The target was a bacterial YCII-related domain-containing protein.

Target sequence: MYVAVLYETVEDFLQRRAPLRAEHLALVEQWHQEGRLVWAGAFEPADGALLIFRVNAVSEVEDFIRNDPYVRHGLIPAYRVRKWNVVVGGAEAGP

Starting nanobody, numbered sequentially along the chain: QVQLQESGGGLEQPGGSLRLSCATSGVTGIIVEMGWYRQAPGKQRELVATFAIGRPPEYADFVEGRFTISRDNAKNTVYLQMNGLRPEDTAVYYCHAVVLNRATTLYRHYWGQGTQVTVSS

Every structure and outcome here reflects how a prediction model saw the interface, and none was measured in a lab.

## Variant 1: position 55

The first change put threonine in place of Arg55, in the binder's CDR2. The arginine had formed a salt bridge with Asp63 on a target helix and rested against the target's Arg66, despite their like charges.

The calculation disfavored this variant, and the starting design remained the incumbent. No reliable binding pose emerged. Threonine is short and uncharged, so losing the reach to Asp63 was a plausible cause.

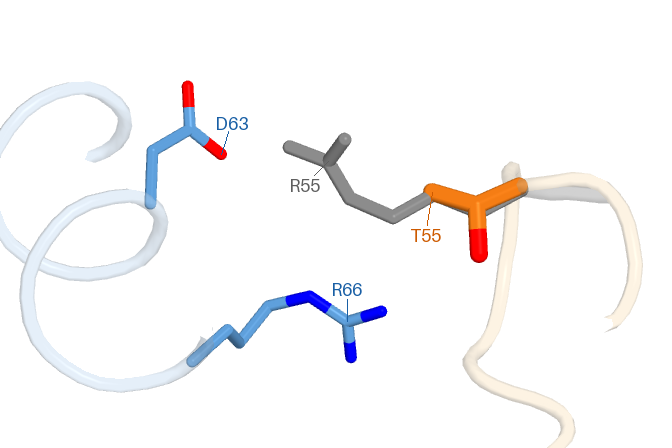
Threonine in place of Arg55, overlaid on the earlier design's pose near Asp63 and Arg66, with the old side chain gray, the new one orange and target residues blue. Throughout, dashed lines are the polar contacts of just the one model drawn; only those that persist from model to model count as bonds in the text.

## Variant 2: position 108

Tyrosine went in place of Arg108, a CDR3 residue that had lain against Ala78 on a target strand.

This variant was disfavored too, and was dropped. The model could not place the binder with confidence, leaving no new contacts to interpret. A rigid ring may have fitted less easily beside Ala78 than arginine's flexible chain.

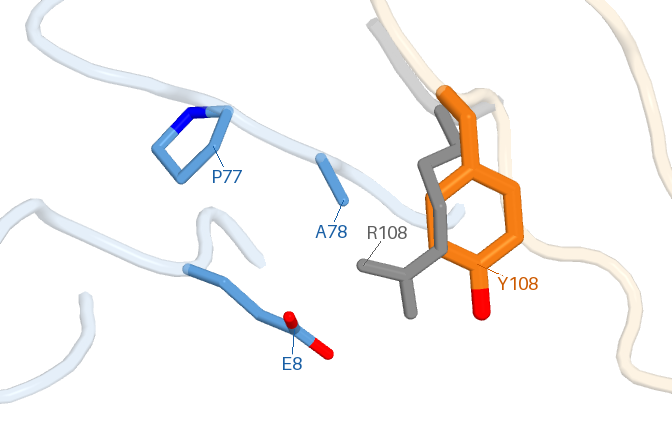
Tyrosine in place of Arg108, with the target's Glu8, Pro77 and Ala78.

## Variant 3: position 109

This variant had proline in place of His109 in CDR3. The histidine had touched Pro77, in a target loop, and the two residues had shared a backbone hydrogen bond.

The calculation favored the change, and the variant became the incumbent. Pro109 only grazed the target's Ile76, Pro77, Ala78 and Tyr79, and the hydrogen bond was gone, as proline has no backbone NH to donate. Such light contacts hardly explained the gain. Proline restricts the backbone, so it may have held CDR3 in a suitable shape.

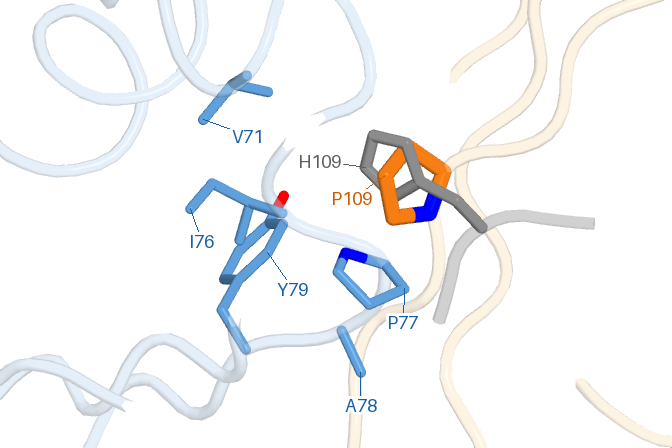
Proline in place of His109, with the target's Val71, Ile76, Pro77, Ala78 and Tyr79.

## Variant 4: position 108

Next came tryptophan in place of Arg108, which still rested on the target's Ala78.

The variant was strongly disfavored, and the incumbent stayed. As with tyrosine, the predicted pose was uncertain. Both results suggested that this position tolerated aromatic rings poorly, although the loss of arginine's charge could also have mattered.

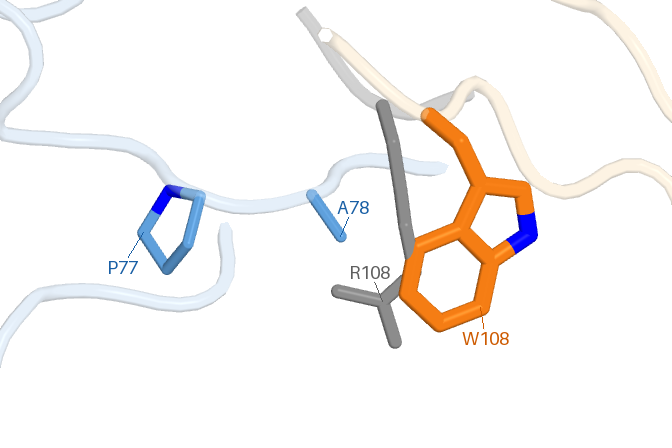
Tryptophan in place of Arg108, with the target's Pro77 and Ala78.

## Variant 5: positions 29 and 106

Two changes came together: leucine in place of Gly29 in CDR1, and methionine in place of Leu106 in CDR3. Gly29 had made no consistent contact with the target, while Leu106 had lain against the target's Ala78 and Arg80.

The pair was favored by the calculation, and both changes were carried forward. Leu29 had no lasting contact either. Met106 kept the leucine's partners and added the target's Tyr79, perhaps because its unbranched chain could settle further along the strand. An indirect effect of Leu29 on CDR1 was also possible, so neither change could be credited alone.

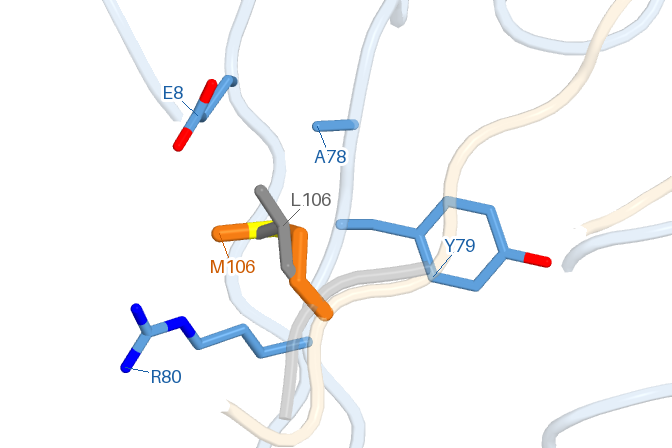
Methionine in place of Leu106, with the target's Glu8, Ala78, Tyr79 and Arg80.

## Variant 6: positions 107 and 108

Histidine went in place of both Tyr107 and Arg108. Tyr107 had paired backbone to backbone with the target's Tyr79 and packed against that residue and Val81. Arg108 had touched the target's Ala78.

The calculation disfavored the combination, which was not kept. His107 preserved its contacts with Tyr79 but lost Val81, and His108 exchanged the Ala78 contact for a hydrogen bond to the backbone of the target's Pro77. The binder's Arg45 gained a backbone hydrogen bond to the target's Arg72, while the binder's Thr105 left the target's Arg82 and hydrogen-bonded to Arg80. The added polar contacts apparently did not make up for the lost packing.

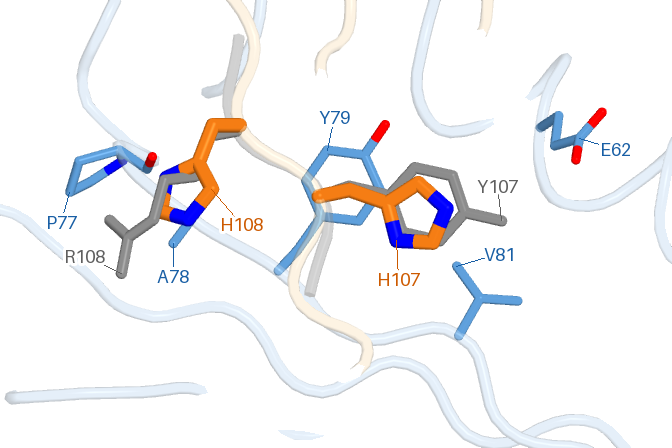
Histidines in place of Tyr107 and Arg108, with the target's Glu62, Pro77, Ala78, Tyr79 and Val81.

## Variant 7: position 52

The change was valine in place of Ala52, a CDR2 residue without any regular contact with the target.

Favored by the calculation, this variant took over as the incumbent. Val52 just brushed the target's Arg66, and the binder's Glu58 no longer sat near the like-charged Asp63 of the target. The larger side chain may have filled some space or shifted CDR2 enough to ease that repulsion.

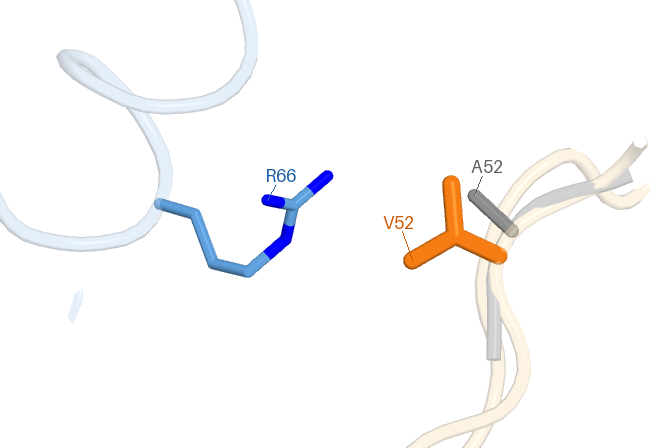
Valine in place of Ala52, with the target's Arg66.

## Variant 8: positions 55 and 105

This variant combined lysine in place of Arg55 with isoleucine in place of Thr105 in CDR3. Arg55 had been salt-bridged to the target's Asp63, close to Arg66, and Thr105 had leaned on the target's Arg82.

The result was disfavored, and neither change was kept. Ile105 still touched Arg82, but Lys55 found no stable partner. The missing salt bridge was the likelier cause, though it was not tested separately here. Lysine has the same charge as arginine but lacks its reach and its broad hydrogen-bonding head.

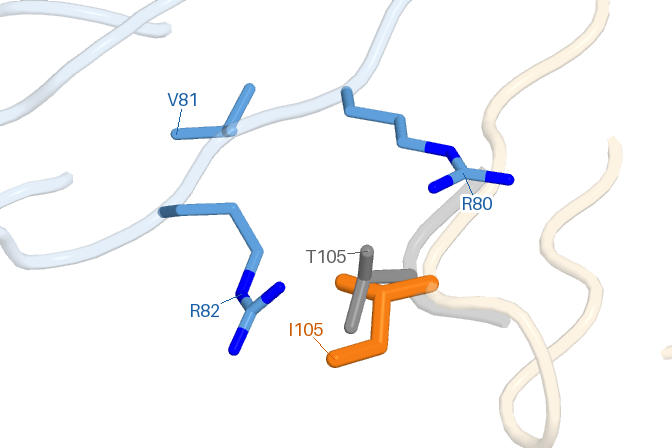
Isoleucine in place of Thr105, with the target's Arg80, Val81 and Arg82.

## Variant 9: positions 55 and 106

Tyrosine was put in place of both Arg55 and Met106. The arginine had paired with the target's Asp63, and the methionine had covered the target's Ala78, Tyr79 and Arg80.

The calculation disfavored this variant by a wide margin, leaving the incumbent unchanged. Tyr55 only skimmed the target's Ser59. Tyr106 hydrogen-bonded to and packed against the target's Glu8, keeping Ala78 and Arg80 but losing Tyr79. The binder's Thr105 also gained a hydrogen bond to Arg80. Losing the salt bridge, the Tyr79 contact or both probably outweighed these additions.

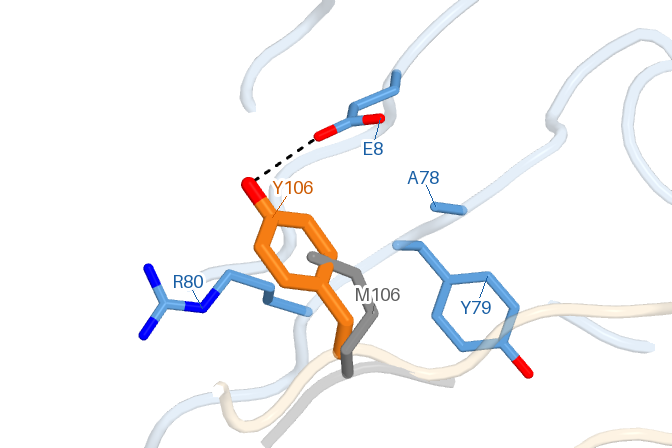
Tyrosine in place of Met106, with the target's Glu8, Ala78, Tyr79 and Arg80.

## Variant 10: positions 105 and 107

The changes were tyrosine in place of Thr105 and phenylalanine in place of Tyr107. Thr105 had touched the target's Arg82. In this comparison, Tyr107 had a hydrogen bond to the target's Glu62 as well as its contacts with Tyr79 and Val81.

The calculation had no clear preference, so the incumbent stayed. Tyr105 rested on Arg82, and Phe107 retained the backbone pairing and ring packing, giving up only the bond to Glu62. That bond came and went across predictions of Tyr107, so the ring probably mattered more than its hydroxyl, unless the changes offset each other.

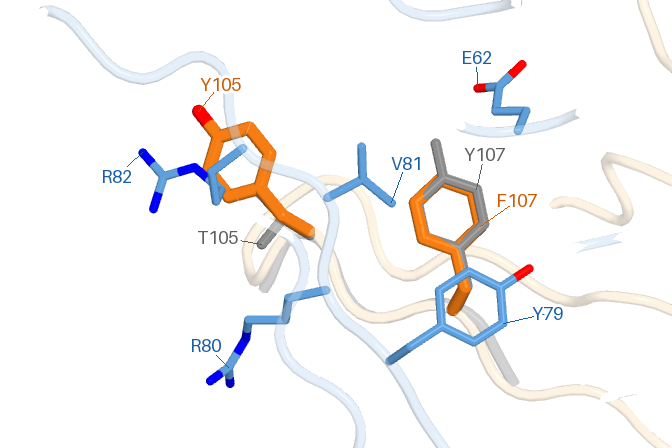
Tyrosine in place of Thr105 and phenylalanine in place of Tyr107, with the target's Glu62, Tyr79, Arg80, Val81 and Arg82.

## Variant 11: position 105

Here the sole change was leucine in place of Thr105, the binder residue lying against the target's Arg82.

It was neither favored nor disfavored, and was not adopted. Leu105 touched Arg82 just as threonine, isoleucine and tyrosine had. The position seemed to accept varied side chains without rewarding extra hydrophobic bulk.

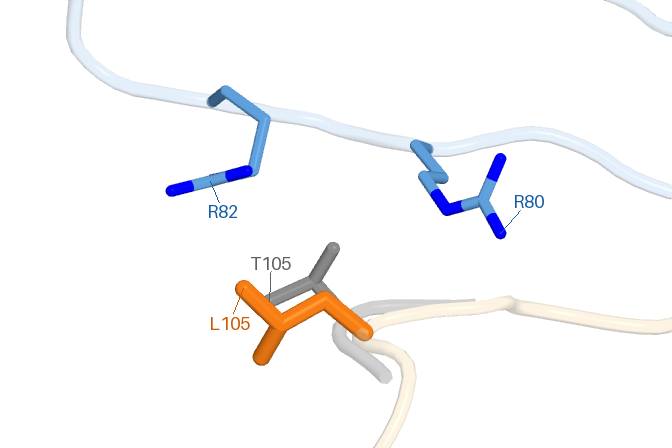
Leucine in place of Thr105, with the target's Arg80 and Arg82.

## Variant 12: position 33

Isoleucine went in place of Glu33 in CDR1. The glutamate had sat against the target's Arg66 and formed a salt bridge with it.

This change was disfavored by the calculation and discarded. Ile33 made no persistent contact with the target. A shorter, nonpolar side chain could not pair with the arginine's charge, which likely accounted for the result.

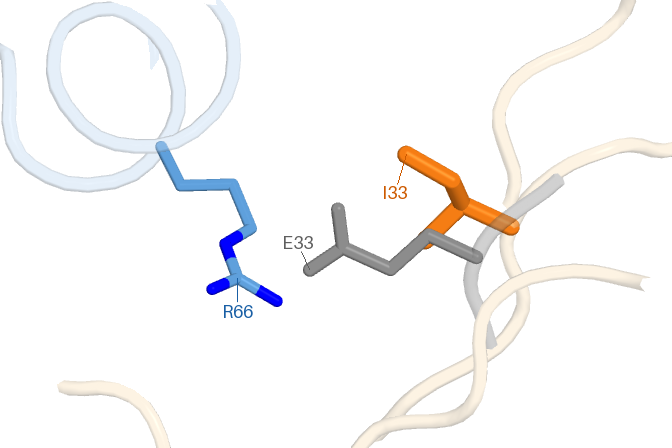
Isoleucine in place of Glu33, with the target's Arg66.

## Variant 13: position 58

This variant carried isoleucine in place of Glu58 in CDR2. In the starting design the glutamate had formed salt bridges with the target's Arg66 and Arg72, but in the incumbent it had no steady partner.

The calculation favored the variant, making it the new incumbent. Ile58 packed against Arg66, whose long side chain offers nonpolar surface as well as charge. The contrast with position 33 suggested that exchanging glutamate for isoleucine paid off where the charge was idle, and was costly where it was paired.

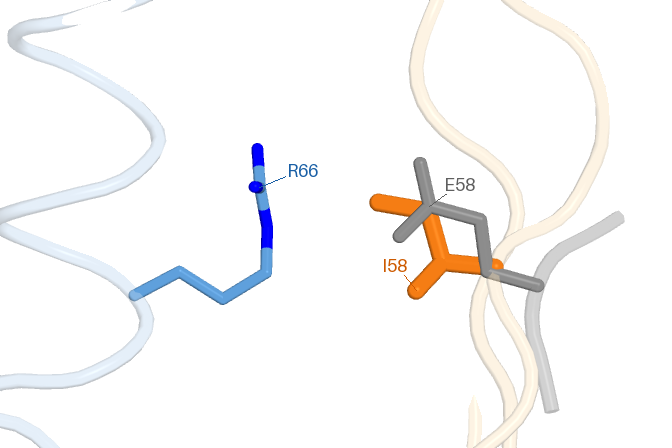
Isoleucine in place of Glu58, with the target's Arg66.

## Variant 14: positions 104 and 107

Tyrosine in place of Thr104 in CDR3 was combined with phenylalanine in place of Tyr107. Thr104 had made a backbone hydrogen bond to the target's Arg80, and Tyr107 had engaged the target's Tyr79 and Val81.

The pair was disfavored, and the incumbent held. Both new residues kept those contacts, but the binder's Met106 lost touch with Tyr79. Since Phe107 had appeared earlier in a neutral variant, Tyr104 may have disturbed the loop, though the contacts offered little explanation and neither change was isolated.

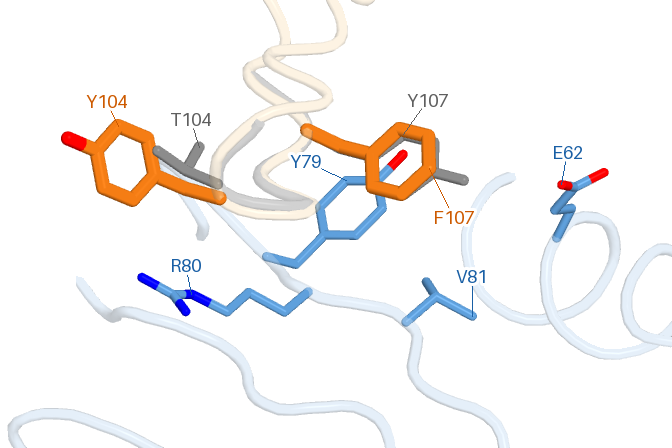
Tyrosine in place of Thr104 and phenylalanine in place of Tyr107, with the target's Glu62, Tyr79, Arg80 and Val81.

## Variant 15: position 50

The change was glutamine in place of Thr50, a CDR2 residue in faint contact with the target's Arg66.

The calculation disfavored it, so threonine was retained. Gln50 hydrogen-bonded to Arg66, but the binder's Ile58 no longer packed there. The longer side chain seemed to compete for the same arginine, replacing a more useful contact.

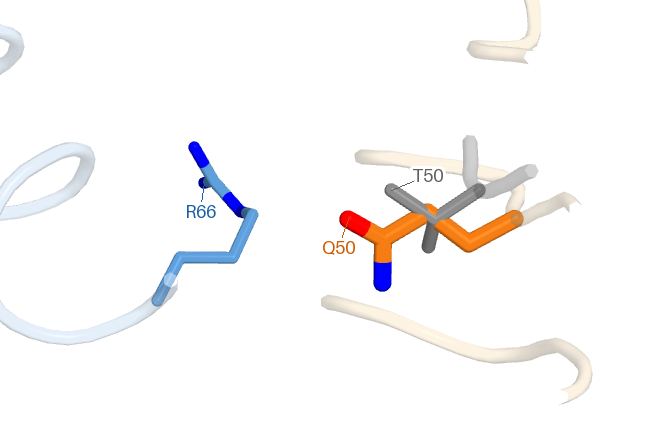
Glutamine in place of Thr50, with the target's Arg66.

## Variant 16: positions 106 and 107

This variant had arginine in place of Met106 and histidine in place of Tyr107. The methionine had spanned the target's Ala78, Tyr79 and Arg80, and the tyrosine had engaged the target's Tyr79 and Val81.

These changes were disfavored and not carried forward. Arg106 formed a salt bridge with the target's Glu8 and still touched Ala78 and Arg80, but it lost Tyr79 and brought positive charge close to Arg80. His107 kept the tyrosine's contacts and added a hydrogen bond to the Tyr79 backbone. Elsewhere, the binder's Ile58 came away from the target's Arg66, and the binder's Arg108 from Ala78. Repulsion and lost packing may have outweighed the new bonds.

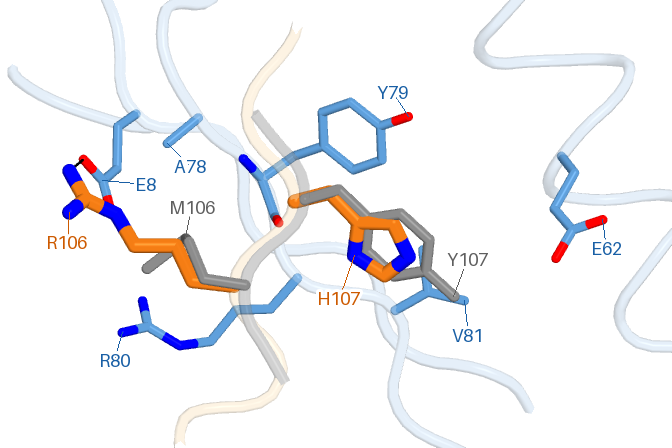
Arginine in place of Met106 and histidine in place of Tyr107, with the target's Glu8, Glu62, Ala78, Tyr79, Arg80 and Val81.

## Variant 17: position 106

Arginine in place of Met106 was then tried alone, again removing the side chain that lay across the target's Ala78, Tyr79 and Arg80.

The single change was also disfavored by the calculation, and the incumbent stayed. Arg106 again bridged to the target's Glu8, sat near the like-charged Arg80 and missed Tyr79, while the binder's Arg108 lost Ala78. Arginine was therefore enough to cause a setback without His107. As with tyrosine at 106, reaching Glu8 apparently did not compensate for poorer packing along the strand.

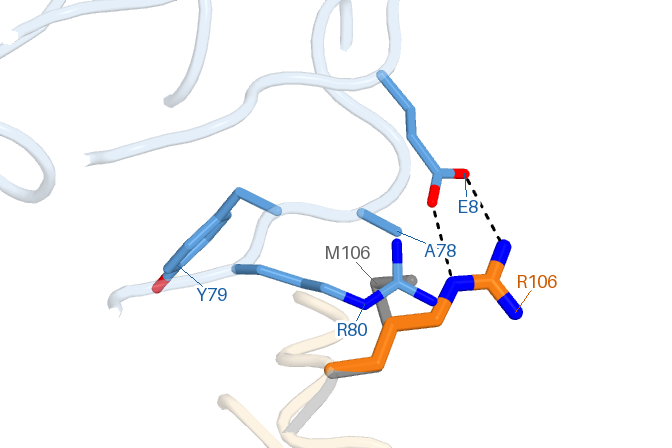
Arginine in place of Met106, with the target's Glu8, Ala78, Tyr79 and Arg80.

## The resulting design

The best design overall was variant 13, which carried Leu29, Val52, Ile58, Met106 and Pro109. The calculation strongly favored it over the starting nanobody, and its interface was predicted with confidence.

Final sequence: QVQLQESGGGLEQPGGSLRLSCATSGVTLIIVEMGWYRQAPGKQRELVATFVIGRPPIYADFVEGRFTISRDNAKNTVYLQMNGLRPEDTAVYYCHAVVLNRATTMYRPYWGQGTQVTVSS

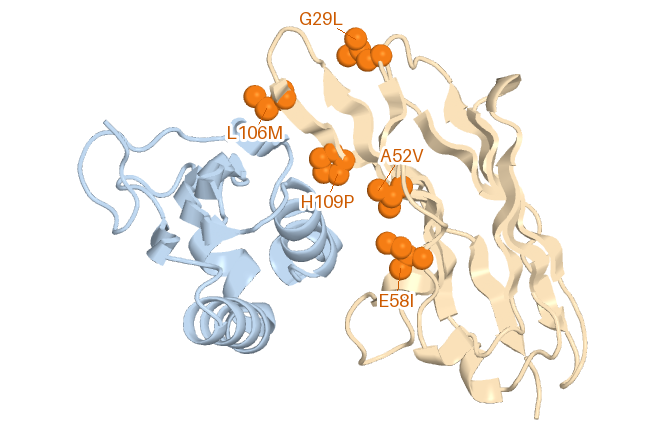
The whole final complex, with the target pale blue, the binder pale orange and the side chains that differ from the start as orange spheres.

## What the predictions favored

Along the target's stretch from Pro77 to Arg82, the predictions favored a close-lying CDR3, held by backbone hydrogen bonds from binder positions 104 and 107. The preferred side chains were flexible, nonpolar methionine at 106, a six-membered aromatic ring at 107 over the target's Tyr79 and Val81, arginine at 108 and proline at 109. Position 105 appeared permissive.

At the target helix bearing Asp63 and Arg66, they favored a mix of charge and packing. The binder's Arg55 paired with Asp63 and its Glu33 with Arg66, while nonpolar Val52 and Ile58 sat beside Arg66. The binder's framework residues Tyr37, Gln44, Arg45 and Trp111 completed the interface around the target's Leu20, Glu23, Arg72 and His73, but were never varied.

The changes to avoid, by these predictions, were those that broke either salt bridge, put an aromatic ring at 108 or placed positive charge at 106. New polar contacts were generally disfavored when they came at the expense of existing packing.